The target was a DUF1653 domain-containing protein from an Alphaproteobacteria bacterium.

Target sequence: MTEPTRQFSTYRHYQGGVYLVLTQGVHTETGEDLTVYACALSGKVFCRPTAMFHEVITENGYQGPRFIPFAQTYTKAQCKSLRYDDTAN

Starting antibody Fv, with each chain numbered sequentially: VH: QVQLVESGGGVVQPGRSLRLSCAASGFSFGGSYDHWVRQAPGKGLEWVALIINPEGMEYYADSVKGRFTISRDNSKNTVYLQVNTLRAEDTALYYCARQELSGTSVLSVGMEYWGQGTLVTVSS VL: QSVLTQPPSVSAAPGQMVTISCSGSSSNIGLYSASWYQHLPGTAPKLLIYDDDKRPSGIPDRFSGSKSGTSVTLGITGLQTGDEADYYCGTWDFSLKAFVFGGGTKLTVL

Predicted starting complex, target first:
């Protein structure tokens, strides 16, 4: 029996930008579940209430999910590559 | 069908400013990467700037940081490049280019659609 | 010098084949998909290949792309005089937080 391969969900924001969901957390003061995600181009990390992340909205002439899932997922190896900056010292 | 049209180029003196516009039409609403790319006479393509959704997701080539600002007005489907403190080496044909974010891999950055360019000449 | 390295020129006869290399690093081609652009004089650049090896609609299958490690290669078979152009590779670089083009390759069809 093999263990499931860990895969990370990917989304695009309806106005642009592509993000990887890194993990879930809990806001220590409010108790809200939080989604922790990173920009695919910069690695910058963001955090948002999980309910808001999955919200269906009507804004700016758009109706649908705020974050639209890609069918494609990341492997652990792909996520590790995004976190290590080859030019950082 | 889909079209990008640049405007706002011209002949200006060093130290002056211009605002370039890129009007997009024929695109469905959705996420995109929007770029400015330039080509100086006799030179290759040089990427200038990228905007992804407005909240701090702007990226610039080192050669233009602090002088150029990219912005997007989603209600007008128009991308702008404010080009300040212009120098002779900024003389170039400026293209806008767009990648729609459906149908590509998540680690893809490219330029699917291009405008015809607007010429900026910086001359004394 | 360009972050992505291309030969400055290549040439071949009509009907022949040519390849154009583009060498990068782990912060660019090793991490992100690459794309190829054809730039004919007096026109806007045109996307030929995206996601390393995929052709947009309308690009004939005699244009191909491949990736090996931190390098990508554009292949053009059945060369025609209309293929004379400058060819650029491009991709994102995570360390620079910038899109980078190769220096360009001029193709001459003799």
């Amino acid at each position: 029996m093999t263990e499931p391969t860990r895969q990370f969900s990917t989304y695009r924001h309806y106005q642009g930008g592509v993000y990887l969901v890194l993990t879930q957390g809990v806001h220590t003061e409010t108790g809200e579940d939080l989604t922790v995600y990173a920009c695919a181009l910069s690695g910058k990390v963001f955090c948002r209430p999980t309910a808001m992340f999955h919200e269906v909205i009507t804004e700016n002439g758009y109706q649908g999910p705020r974050f639209i899932p890609f069918a494609q997922t990341y492997t652990k190896a792909q996520c590790k590559s995004l976190r290590y900056d080859d030019t950082a010292n | 069908q889909v079209q990008l049209v640049e405007s706002g180029g011209g002949v200006v003196q060093p130290g002056r400013s211009l605002r370039l516009s890129c009007a997009a039409s024929g695109f469905s609403f959705g996420g995109s990467y929007d770029h400015w790319v330039r080509q100086a006479p006799g030179k290759g393509l040089e990427w200038v700037a990228l905007i992804i959704n407005p909240e701090g997701m702007e990226y610039y080539a080192d050669s233009v940081k602090g002088r150029f600002t990219i912005s997007r007005d989603n209600s007008k489907n128009t991308v702008y490049l404010q080009v300040n403190t212009l120098r002779a080496e900024d003389t170039a044909l400026y293209y806008c280019a767009r990648q729609e974010l459906s149908g590509t891999s998540v680690l893809s950055v490219g330029m699917e659609y291009w405008g015809q360019g607007t010429l900026v000449t910086v001359s004394s | 010098q360009s972050v992505l390295t291309q030969p400055p020129s290549v040439s071949a006869a009509p009907g022949q084949m040519v390849t154009i290399s583009c060498s990068g690093s782990s912060s660019n081609i090793g991490l992100y998909s690459a794309s190829w652009y054809q730039h004919l004089p007096g026109t806007a650049p045109k996307l030929l290949i995206y996601d390393d090896d995929k052709r947009p609609s309308g690009i004939p299958d005699r244009f191909s792309g491949s990736k090996s490690g931190t390098s990508v290669t554009l292949g053009i078979t059945g060369l025609q005089t209309g293929d004379e152009a400058d060819y650029y590779c491009g991709t994102w670089d995570f360390s620079l937080k910038a899109f980078v083009f190769g220096g360009g390759t001029k193709l001459t069809v003799l």

All structures and changes in binding were computational predictions, and none was checked by experiment.

## Mutant 1: heavy G30M

The CDR-H1 swap heavy G30M left predicted binding about the same and was not kept. The glycine had no stable contact, and methionine only grazed target Y14, apparently burying too little surface to matter.

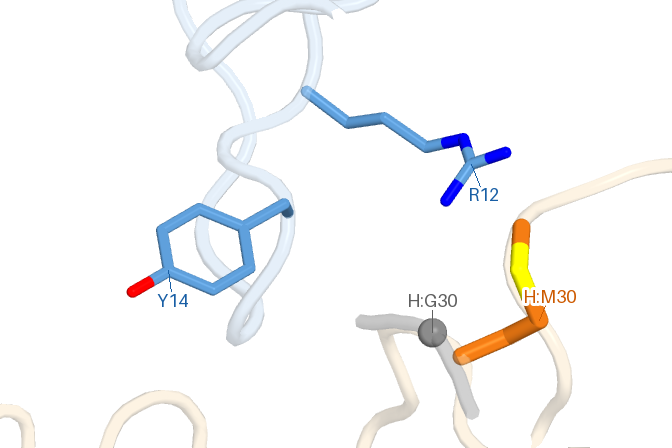
Heavy G30M near target R12 and Y14, with the old residue gray, the new one orange and target residues blue. Here and below, any dashes link polar atoms that lie close in one sampled model; the description keeps to bonds found in a majority of the models.

## Mutant 2: heavy E100D/V106P

Heavy E100D/V106P, in CDR-H3, gave a large predicted gain and became the best design so far. Valine had rested against target Q72 alone, whereas proline also reached T10, F70 and Y74. The neighboring heavy L107 gained a backbone hydrogen bond to target Y74, as did light S26 to target S81. Proline restricts the backbone and fits well against aromatic rings, so it may have both shaped and anchored the loop. Neither residue at heavy 100 held a stable contact, but the two swaps were not tested separately.

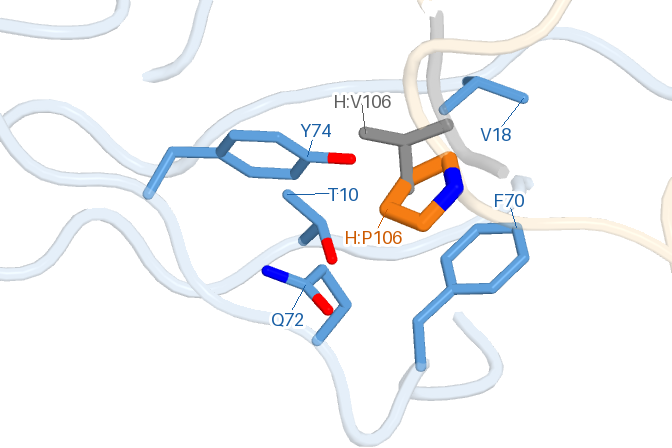
Heavy V106P among target T10, V18, F70, Q72 and Y74.

## Mutant 3: heavy E55S/light L31Q

Heavy E55S/light L31Q came out behind in the prediction and was dropped. In CDR-H2, serine kept the backbone hydrogen bond with target Q15 but lost the packing against G16. In CDR-L1, glutamine traded leucine's contacts with target C79, S81 and L82 for hydrogen bonds to S81. Either loss of packing could have contributed.

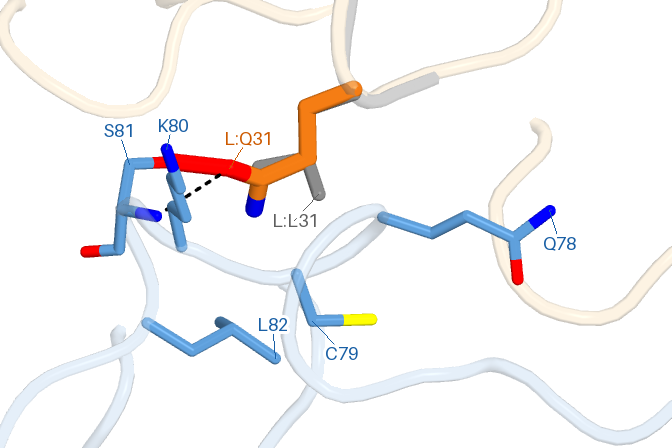
Light L31Q beside target Q78 through L82.

## Mutant 4: heavy P106L

With heavy P106L, predicted binding was much weaker, so proline stayed. Leucine merely brushed target F70 and Q72, giving up T10 and Y74, and heavy L107 lost its backbone hydrogen bond to target Y74. This suggested that the site depended on proline's compact shape or backbone constraint more than on hydrophobicity.

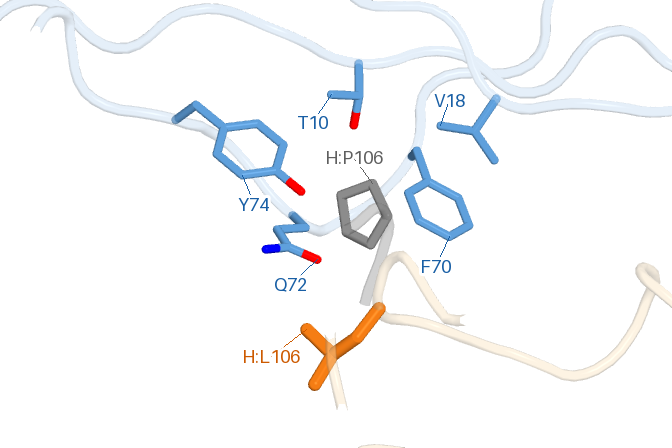
Heavy P106L with target T10, V18, F70, Q72 and Y74.

## Mutant 5: light L31R

Light L31R was predicted to weaken binding and was set aside. Arginine retained contact with target L82, hydrogen-bonded to the S81 backbone and formed a salt bridge with D86, but lost leucine's packing against C79 and S81. Polar groups must shed water to pair up, so the new bonds may not have repaid the lost packing, a reading that also fits the earlier glutamine.

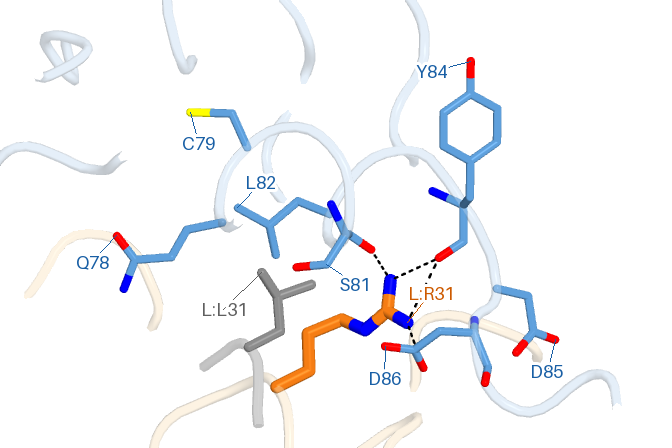
Light L31R near target C79, S81, L82 and D86.

## Mutant 6: heavy Y33L

Heavy Y33L, in CDR-H1, brought a predicted loss, and tyrosine was retained. Its ring had lain against target L41, while the shorter leucine only skimmed G16, probably lacking the reach. Heavy L107 also lost its contact with target A40 and its hydrogen bond to Y74.

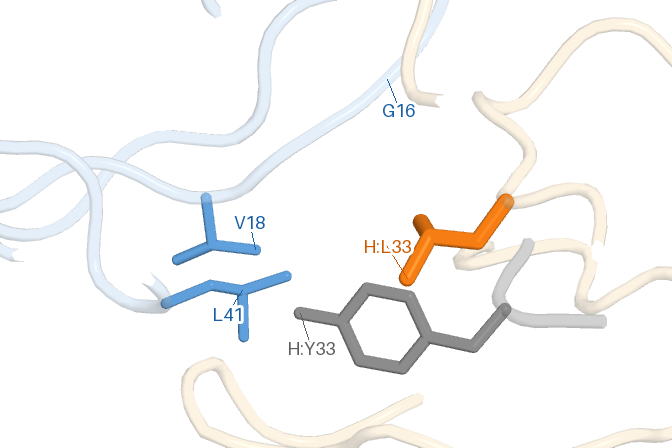
Heavy Y33L beside target G16, V18 and L41.

## Mutant 7: heavy P106S

Heavy P106S fell far behind the best design so far in the prediction. Serine held none of proline's contacts with target T10, F70, Q72 and Y74. Heavy L107 picked up target V18 and F70, but heavy I52 and E55 lost their packing against target G16. A small polar residue presumably supplied neither the ring's surface nor its rigidity.

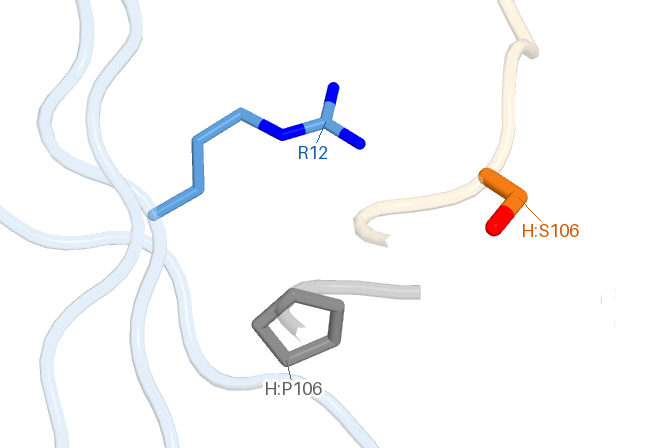
Heavy P106S near target R12, with the old binder laid onto the new pose.

## Mutant 8: heavy L107V/light F94L

Heavy L107V/light F94L produced a large predicted loss and was discarded. Heavy L107 had contacted target A40 and Y74, while light F94, in CDR-L3, had spanned target L41, S42, G43, S81 and L82. Both swaps shrank well-packed side chains, but the mutant could not be placed reliably on the target, leaving the cause uncertain.

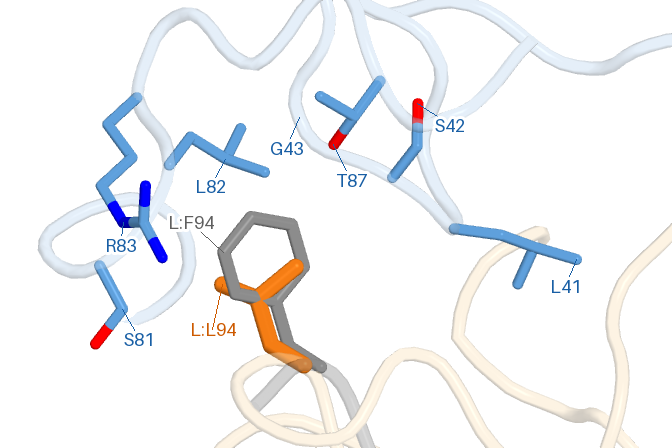
Light F94L with target L41 through G43 and S81 through R83.

## Mutant 9: heavy L107F

Predicted binding was weaker with heavy L107F, so leucine remained. Phenylalanine still lay against target A40 and Y74, but the backbone hydrogen bond to Y74 disappeared, and CDR-H2 contacts with target Q15 and G16 were lost or rearranged. The bulkier ring may have nudged the loop out of position.

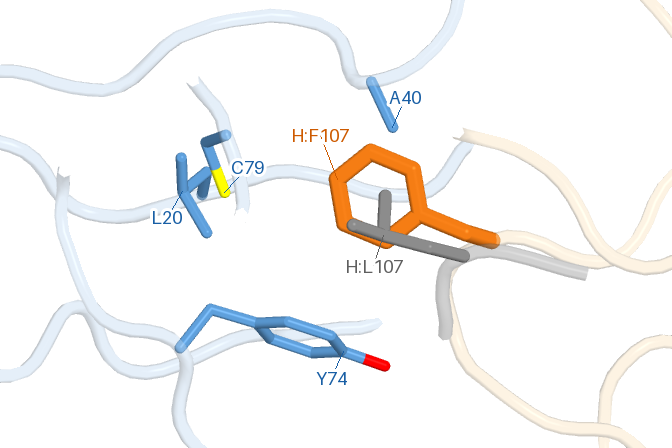
Heavy L107F among target L20, A40, Y74 and C79.

## Mutant 10: heavy T104P/L107G

The CDR-H3 pair heavy T104P/L107G was predicted to weaken binding greatly and was not adopted. Threonine had only grazed target F70, whereas leucine had engaged A40 and Y74. Neither replacement made a lasting contact. Removing the leucine side chain was a plausible cause, although the new proline could also have distorted the loop.

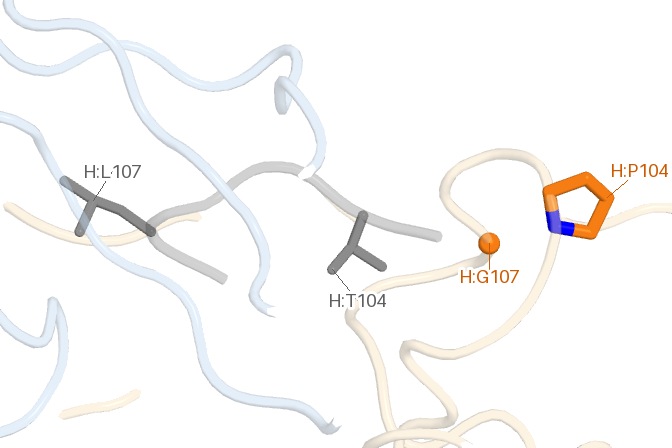
Heavy T104P/L107G, with the old binder laid onto the new pose and no target residue close enough to draw.

## Mutant 11: heavy E55Q

Heavy E55Q came out about level in the prediction, and glutamate stayed. A hydrogen bond to target H13 replaced the backbone bond with Q15 and the packing against G16. The negative charge therefore seemed dispensable in this design.

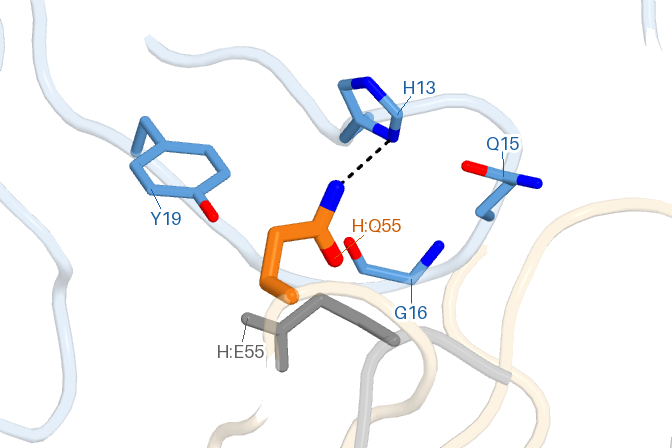
Heavy E55Q near target H13, Q15, G16 and Y19.

## Mutant 12: heavy P54S

Heavy P54S, in CDR-H2, was predicted to strengthen binding and joined the best design so far. Proline had contacted only target Q15. Serine nestled against target H13, Q15 and G16, hydrogen-bonding to the Q15 and G16 backbones and to Y19. Unlike proline, serine offers a backbone NH and a hydroxyl, which probably suited this polar stretch. Elsewhere, heavy E55 exchanged target G16 for F46, and heavy L107 lost target A40.

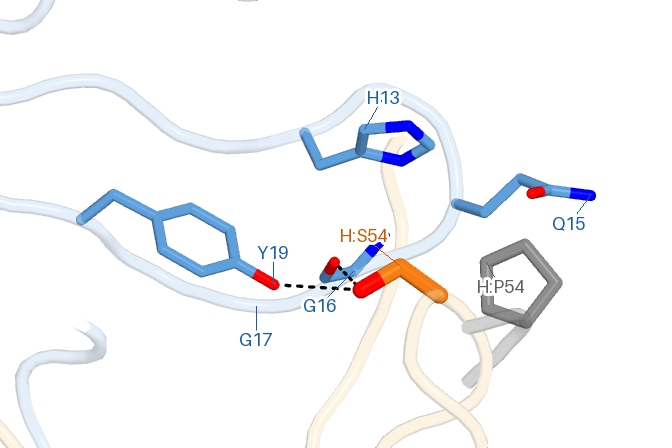
Heavy P54S with target H13, Q15, G16, G17 and Y19, the old binder laid onto the new pose.

## Mutant 13: heavy P106I/light K97N

Heavy P106I/light K97N led to much weaker predicted binding and was dropped. It removed the proline seated against target T10, F70, Q72 and Y74, along with a CDR-L3 lysine resting on target S42. No dependable model of the complex emerged. The result agreed with the earlier replacements of heavy P106, but the light swap may have contributed.

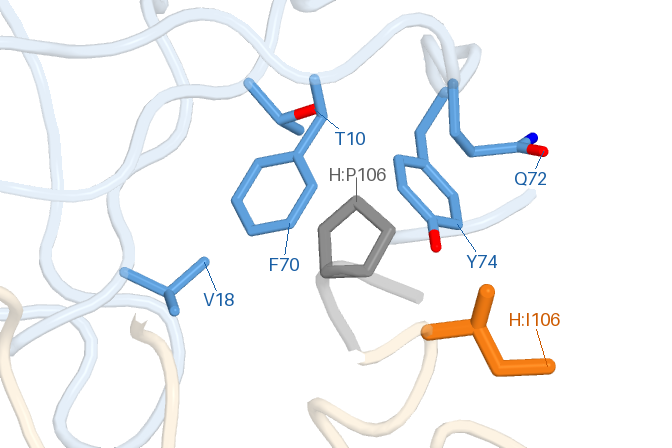
Heavy P106I with target T10, V18, F70, Q72 and Y74, the mutant laid onto the earlier design's pose.

## Mutant 14: heavy S102A

Heavy S102A, in CDR-H3, made no clear difference to predicted binding and was not carried forward. Both residues only brushed target R12, so the hydroxyl appeared to contribute little.

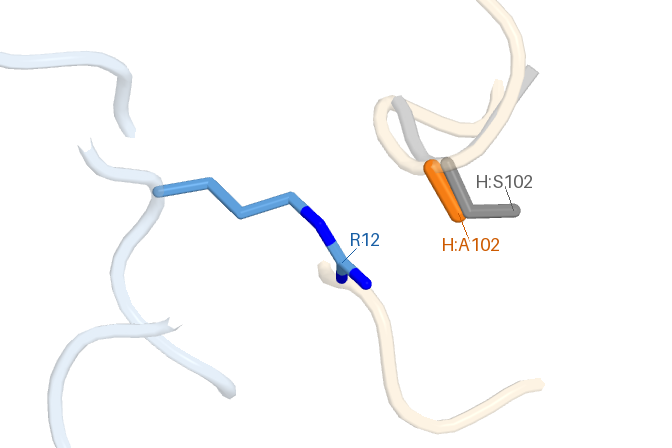
Heavy S102A beside target R12.

## Mutant 15: heavy Y33F/L107R

Heavy Y33F/L107R came out far behind in the prediction and was not kept. Phenylalanine preserved tyrosine's contact with target L41, but arginine held neither leucine's packing against target Y74 nor its backbone hydrogen bond to that residue. The antibody shifted on the target, with heavy P106 losing target T10 and heavy S54 losing its bond to the target G16 backbone. A long, charged side chain in place of a packed leucine seemed the likelier cause, although neither swap was tested alone.

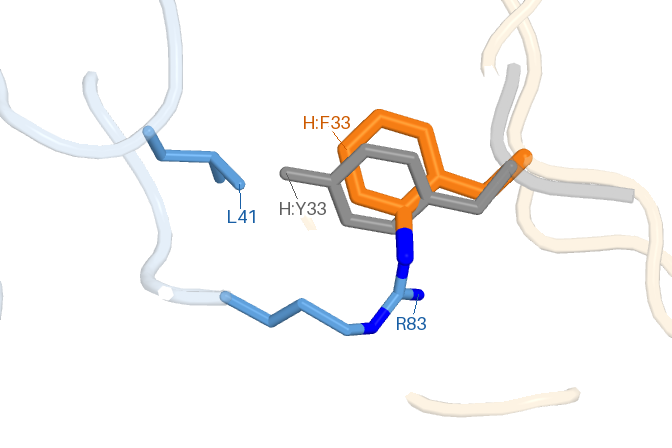
Heavy Y33F near target L41 and R83, with the old binder laid onto the new pose.

## What the predictions favored

The best design overall was mutant 12, carrying heavy P54S/E100D/V106P and an unchanged light chain. Its predicted binding was much stronger than that of the starting design, and its interface was modelled with confidence.

Final design: VH: QVQLVESGGGVVQPGRSLRLSCAASGFSFGGSYDHWVRQAPGKGLEWVALIINSEGMEYYADSVKGRFTISRDNSKNTVYLQVNTLRAEDTALYYCARQDLSGTSPLSVGMEYWGQGTLVTVSS VL: QSVLTQPPSVSAAPGQMVTISCSGSSSNIGLYSASWYQHLPGTAPKLLIYDDDKRPSGIPDRFSGSKSGTSVTLGITGLQTGDEADYYCGTWDFSLKAFVFGGGTKLTVL

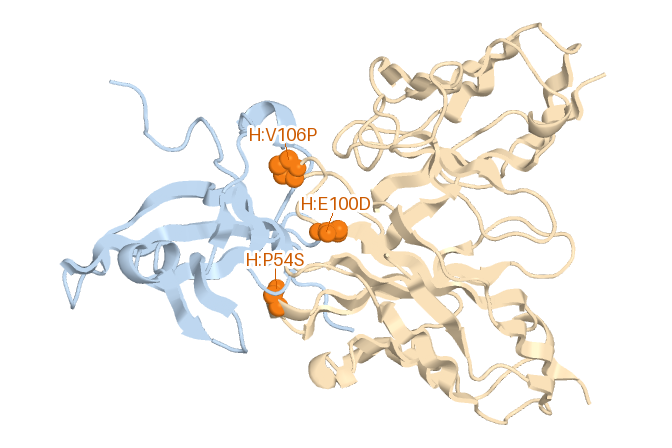
The final complex, with the target pale blue, the binder pale orange and side chains that differ from the start as orange spheres.

The predictions most clearly favored proline at heavy 106, against target T10, F70, Q72 and Y74, followed by leucine at heavy 107 with its backbone bonded to target Y74. At heavy 54 they preferred a small hydrogen-bonding serine, facing target Q15, G16 and Y19. They also favored an aromatic ring at heavy 33, which joined light W92 and F94 around target L41, and a nonpolar leucine at light 31 against target S81 and L82.

The predictions argued against replacing heavy P106, putting a bulky ring at heavy 107, shortening heavy Y33 or trading the packing of light L31 for polar bonds. Smaller or charged residues at heavy 107 and leucine at light 94 also fared poorly, though each was tried only alongside another swap.